Fitting a nanobody to an acidic site on an SsgA family protein

How does a binder grip a surface where carboxylates lie among aromatic and aliphatic side chains? Nonpolar groups gain from being covered, whereas charged groups pay for losing their water unless a partner replaces it. That is the problem posed by this site on an SsgA family sporulation/cell division regulator from Pseudonocardiales.

Target sequence: MNGDTGDTVAQDMFALLHQAAAPVVTRWSYSSADPYAVKVAIQGRGKRWVEWIMARDLLVAGLSGPNGIGDVRVRPERTHDWDVVLIEICSPDGQALLEVDLDLMQHFVDATLEAVPLGGESAAVDMDAEIEKITRSCAG

Starting nanobody: QLQLVESGGGLVQAGGSMRLSCAASRNIVTIGMTWHRQAPGKQRELVAKIFLDNPEYADSVKGRFTISRDNTKNTVYLQMNSLKVEDTAVYYCAADDRSTRTYYWGQGTQVTVSS

Co-folded model of the target and the binder:
Amino acid sequence: MNGDTGDTVAQDMFALLHQAAAPVVTRWSYSSADPYAVKVAIQGRGKRWVEWIMARDLLVAGLSGPNGIGDVRVRPERTHDWDVVLIEICSPDGQALLEVDLDLMQHFVDATLEAVPLGGESAAVDMDAEIEKITRSCAG
Amino acid sequence: QLQLVESGGGLVQAGGSMRLSCAASRNIVTIGMTWHRQAPGKQRELVAKIFLDNPEYADSVKGRFTISRDNTKNTVYLQMNSLKVEDTAVYYCAADDRSTRTYYWGQGTQVTVSS
């Protein structure tokens, strides 16, 4: 439990889901207890939520230029009146391309960096990461 | 390929209200829509914008103007209340079509606010 402001950063944003040509609600959250990761919950059909986890540093870097080559890719796109960020999420069950207002995403990212600066993440989770390496020695 | 037609302009007394419409020739769900205005002798300025139901406003109109859209009619509105003489301008609708990465302007509609 982080002790300064309740420790969870959360922000709701509308996103354009390109595959559906429709807006969806997304909920973005960050906890200093898991400081390398950002969670996004995407409201699907029937108002059900699907959650994804992505690296915070991928999201941070993706606001300034294309980043990521795996299951999550993030890139900015500039227009006449808006800047947006495109977030591509791939899974065995399908893929989603989310378009979110860049200023809103930057606000969320800045709040996470205020909670845990870049380079400060390891203080909270190095112990958990070392234990995880020991227990998962057979991963390919 | 996207045509925009503004309507609803005209003459109105200061303190009055007016609603501008911008009809698009096709679906606007994925399109960023804006209103701009150009007063005589001034540069064109952004008045309001809406993308994914998130409106934003210029400081000069905040609290007086409301942008909205009706996706079933492919139309964006600008409700203008508490009009001032300095709101006199040609008002332009614009669209940023995210699918073709093309920016479109309407031809404009004159709004004249008299004292």

Every structure and outcome here is computed, and none has been measured in a laboratory. Numbering is sequential along each chain and follows no antibody scheme. Residues belong to the binder unless marked as the target's. Each candidate is compared with the running best, initially the starting nanobody.

1. Does D96->I/R101->F leave the binder's affinity intact? Prediction: No, affinity drops sharply. In CDR3, D96 hydrogen-bonds to target T79 and rests against target W82, while R101 forms a salt bridge with target E77. Neither hydrophobic replacement can supply those polar interactions, and the candidate has no reliable modelled placement. The damage cannot be assigned to either mutation alone, and the starting design stays.

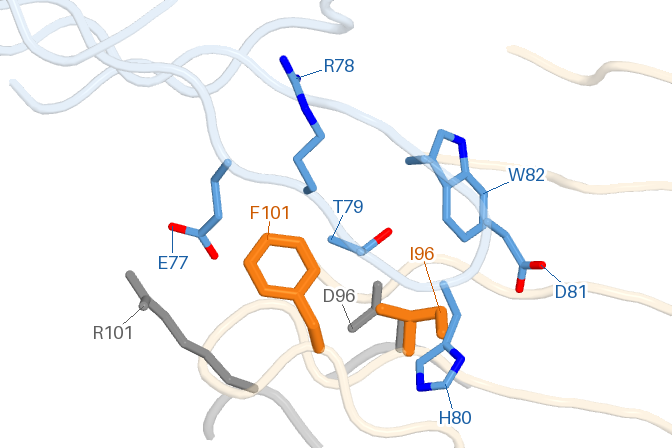
D96->I/R101->F is laid onto the earlier pose near target E77, T79 and W82, with old side chains gray, new ones orange and target residues blue. These views use one predicted model apiece and draw its polar contacts as dashes; the text goes by what most predictions agree on, which may be fewer bonds.

2. T34->G/Y103->E would impair recognition of the target: true or false? Prediction: True, recognition is severely impaired. T34 in CDR1 touches target D81 and W82, and Y103 in CDR3 lies against target H80 and D81, hydrogen-bonding to the latter. Glycine removes a side chain, and glutamate brings negative charge toward an aspartate. Either could hurt, but the new pose is too uncertain to interpret. Neither mutation is kept.

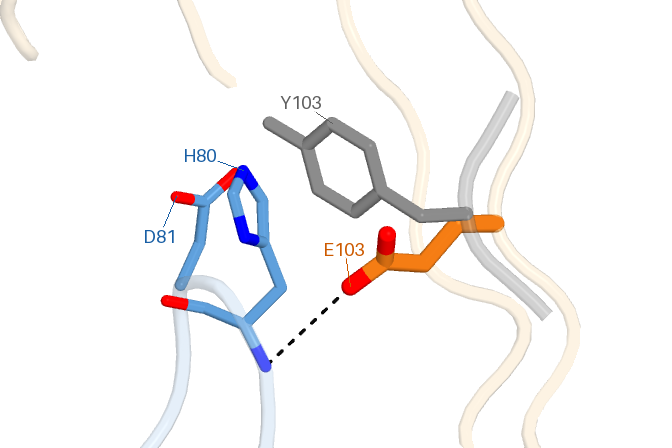
Y103->E is shown with target H80 and D81.

3. Does F51->N/R101->H disrupt association with the target? Prediction: Yes, association is badly disrupted. F51 in CDR2 sits against target W82, and R101 pairs with target E77. Asparagine offers less nonpolar surface, while histidine is shorter than arginine and mostly neutral, so both contacts may suffer. No trustworthy complex emerges, the separate effects remain unknown, and the running best stands.

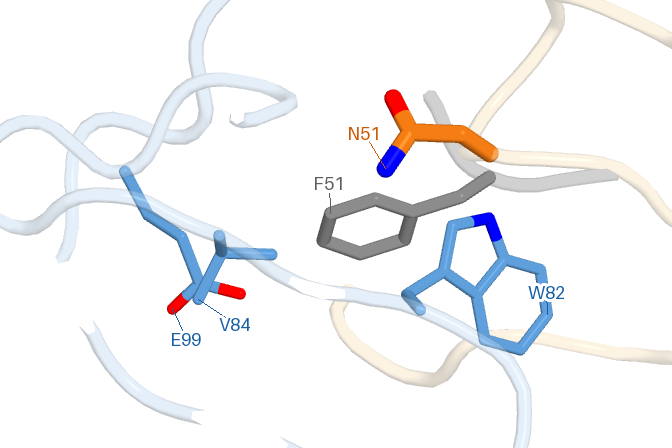
F51->N is laid onto the earlier pose beside target W82, V84 and E99.

4. Does K49->Y weaken binding? Prediction: Yes, by a wide margin. K49 in CDR2 lies along target W82 and donates a hydrogen bond to the backbone of target D81. With tyrosine, the binder cannot be placed with confidence. A rigid ring probably cannot imitate lysine's flexible stem and charged tip at this target loop, and K49 stays.

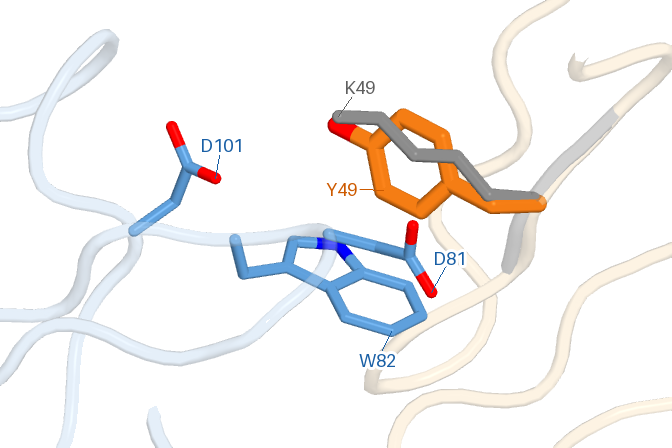
K49->Y is laid onto the earlier pose near target D81, W82 and D101.

5. Would dropping E56->G from the panel mean missing a better binder? Prediction: Yes, this candidate binds better. E56 in CDR2 sits near the like-charged target D101, whereas glycine makes no consistent contact. N54 gains a hydrogen bond to target D101 and T30 reaches target A22, although D96 loses its hydrogen bond to target T79. Removing glutamate may help CDR2 settle, but this does not separate its length from its charge. The candidate becomes the running best.

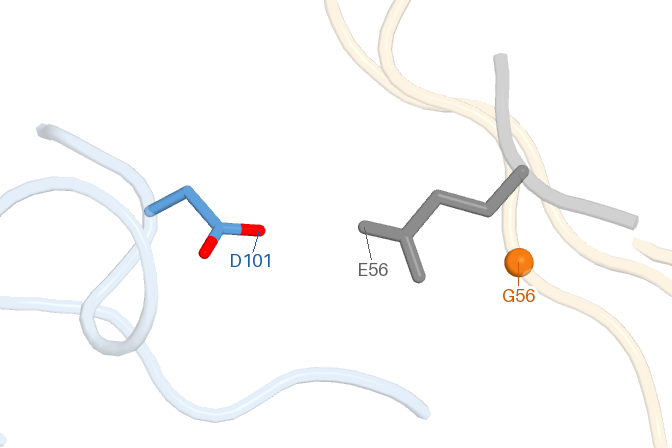
E56->G is shown beside target D101.

6. Imagine a binder that differs from the running best only by R98->Q. How does its affinity compare? Prediction: It is far lower. R98 in CDR3 forms salt bridges with target E77 and E99 and leans on target T79. Glutamine can hydrogen-bond but is shorter and uncharged, which probably leaves those carboxylates poorly compensated. The candidate finds no convincing pose, and arginine stays.

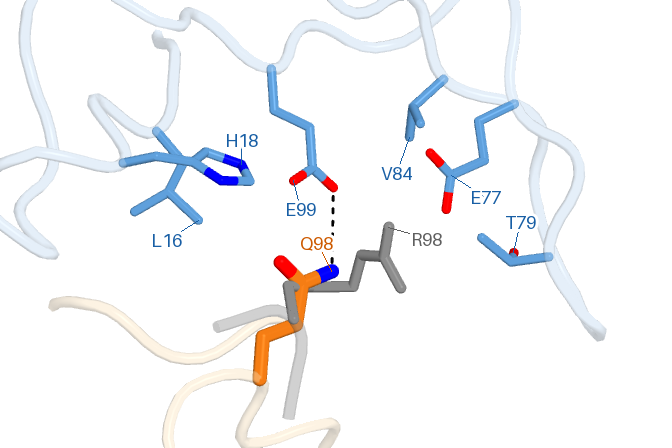
R98->Q is shown among target E77, T79 and E99.

7. Is affinity left intact by N54->K/S99->V? Prediction: Affinity actually increases. In CDR2, lysine replaces asparagine's hydrogen bond to target D101 with a salt bridge and maintains contact with target L104. In CDR3, S99 has no regular partner, but valine nestles against target L16 and A21. Each mutation appears to suit its surroundings, though neither can claim the gain alone. Both enter the running best.

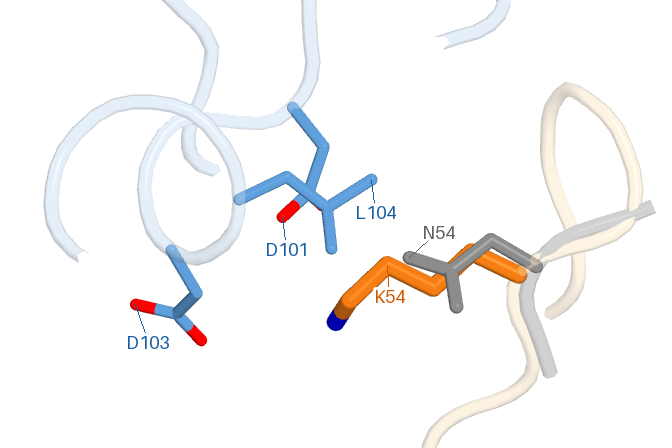
N54->K is shown with target D101, D103 and L104.

8. T30->L would impair recognition: is that so? Prediction: Yes, recognition suffers greatly. T30 in CDR1 touches target L16 and A22. Leucine instead meets target A21, A22 and P23, while R98 also loses target L16 and F51 loses target E99. The larger side chain may prevent close seating, even though its neighbours are nonpolar. Threonine is retained.

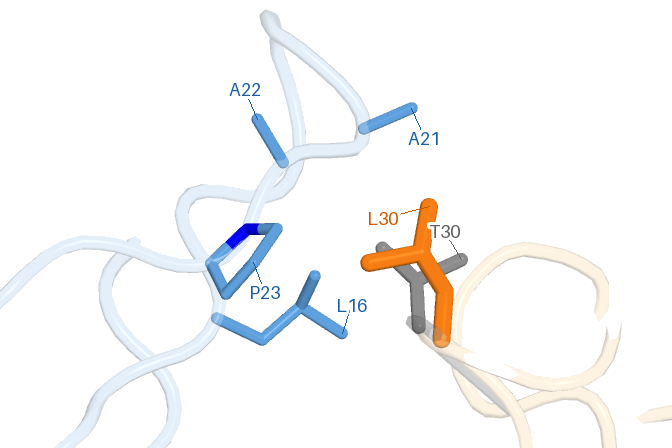
T30->L is shown against target L16, A21, A22 and P23.

9. Does G32->M disrupt the binder's association? Prediction: No, association is promoted. G32 in CDR1 only grazes target W82, whereas methionine packs against it, plausibly filling spare room with a flexible nonpolar chain. Contacts around it rearrange: framework H36 hydrogen-bonds to target D81, and framework L46 meets target D81 and W82. Meanwhile T34 and F51 leave that tryptophan, and K49 loses its backbone hydrogen bond. M32 joins the running best.

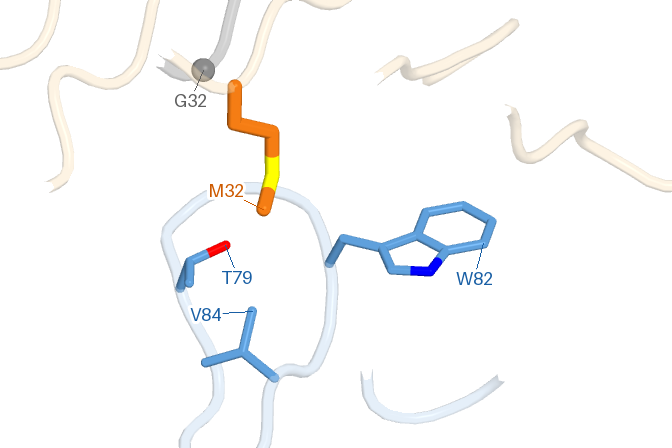
G32->M is shown with target T79, W82 and V84.

10. Does G56->Y weaken binding? Prediction: Yes, it does. Glycine just brushes target W82, and tyrosine finds no lasting partner for its ring. F51 and K49 recover earlier contacts with the target loop, but L46 loses target D81 and W82, and K49 loses a salt bridge to target D101. The bulk may disturb its neighbours while contributing little itself. G56 stays.

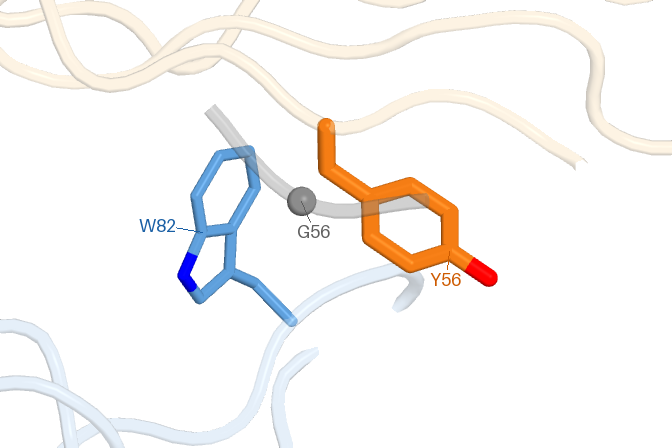
G56->Y is shown near target W82.

11. Would leaving out L52->F mean missing a better binder? Prediction: No, it binds about the same. L52 in CDR2 covers target F14, A15 and L16. Phenylalanine covers the same stretch of strand and adds target P23, while the framework contacts of H36 and L46 disappear. This patch seems to accept either hydrophobic side chain, and the running best keeps leucine.

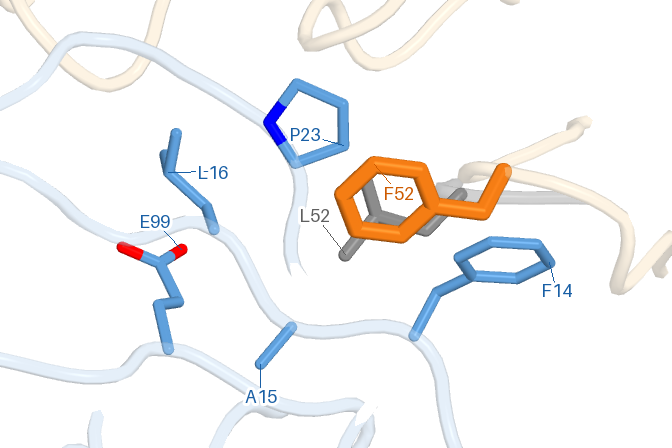
L52->F is shown against target F14, A15, L16 and P23.

12. Suppose the only change to the running best is G56->D. How does affinity compare? Prediction: It is roughly unchanged. Aspartate rests on target W82, which glycine hardly reaches, but also approaches the acidic target D101 and D103. K54, whose salt bridge to target D101 comes and goes between models, regains it here. These gains may offset the repulsion, so negative charge alone seems insufficient to explain why glutamate fares worse than glycine. G56 is retained.

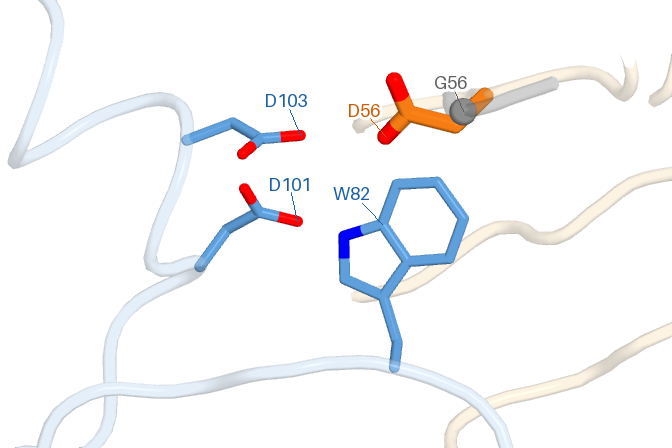
G56->D is shown with target W82, D101 and D103.

13. Does R98->H leave affinity intact? Prediction: No, affinity falls steeply. Arginine's salt bridges to target E77 and E99 vanish, the binder shifts, and histidine touches target Q11 instead. L52 also loses target L16. Together with the glutamine result, this suggests that a long, positively charged side chain holds the interface in register. R98 stays.

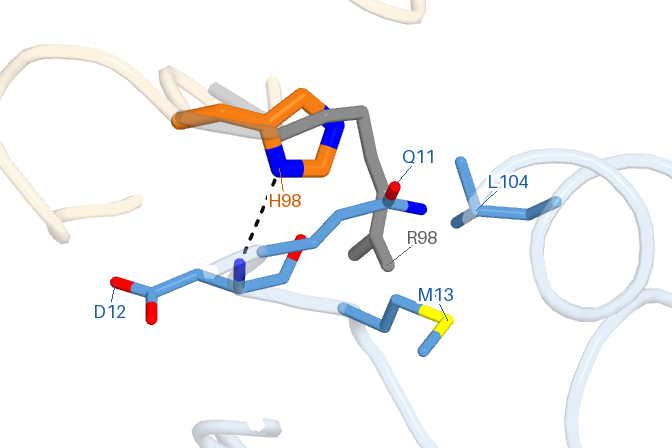
R98->H is shown with the old binder laid onto the new pose, near target Q11, D12 and M13.

14. Y103->E on its own would impair recognition: true or false? Prediction: True, recognition is impaired. Tyrosine's packing on target H80 and D81, and its hydrogen bond to the latter, give way to a carboxylate beside that aspartate. Lost packing and repulsion probably both contribute. The decline is smaller than in candidate 2, hinting that T34->G adds harm there, although the backgrounds differ. Tyrosine is kept.

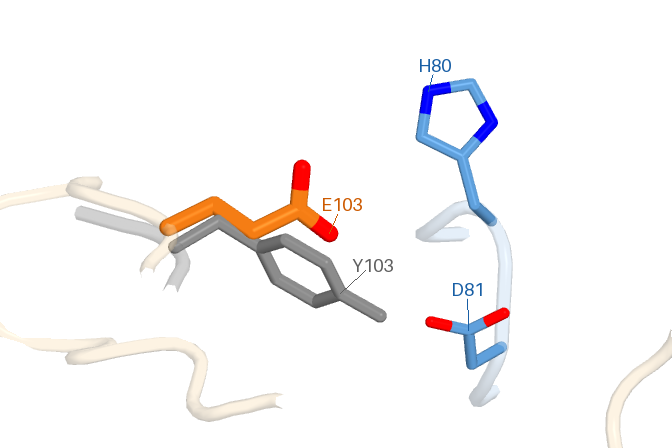
Y103->E is shown beside target H80 and D81.

15. Does V99->Y disrupt association? Prediction: Yes, association is weakened. Tyrosine preserves valine's contacts with target L16 and A21, adds target H18 and hydrogen-bonds to the backbone of target L17. These local contacts do not explain the decline. The cost may lie elsewhere, since amid other rearrangements H36 loses target D81, L46 loses target W82 and K49 loses its salt bridge to target D101. Valine stays.

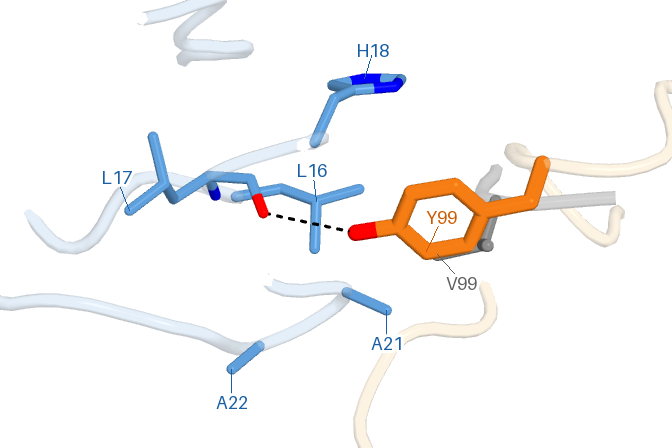
V99->Y is shown among target L16, L17, H18 and A21.

The overall best is candidate 9, which carries G32->M/N54->K/E56->G/S99->V. It has a confidently modelled interface and is predicted to bind far better than the starting nanobody.

Its sequence: QLQLVESGGGLVQAGGSMRLSCAASRNIVTIMMTWHRQAPGKQRELVAKIFLDKPGYADSVKGRFTISRDNTKNTVYLQMNSLKVEDTAVYYCAADDRVTRTYYWGQGTQVTVSS

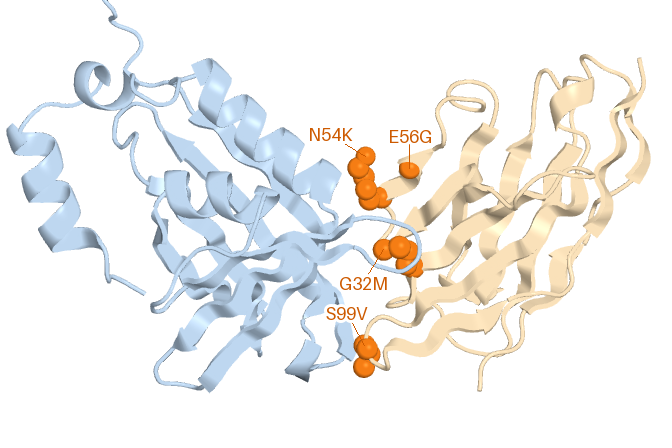
The whole final complex is shown with the target pale blue, the binder pale orange and side chains that differ from the start as orange spheres.

What, then, does this target want? The predictions favor positive side chains facing its acids, most clearly R98 at target E77 and E99, and also K49 alongside target W82 and D101. R101 near target E77 and K54 near target D101 fit that pattern, though neither is tested alone. Around the target's H80, D81 and W82 loop, they favor methionine at binder position 32 for packing and tyrosine at 103 for packing and hydrogen bonding.

On the nonpolar patch around target L16, the predictions favor a matched size: compact threonine at binder position 30, valine at 99, and leucine or phenylalanine at 52. Position 56 does best with glycine or the short aspartate. The changes they argue against are a shorter, neutral residue at 98, glutamate at 103, leucine at 30, and a bulky tyrosine at 49, 56 or 99.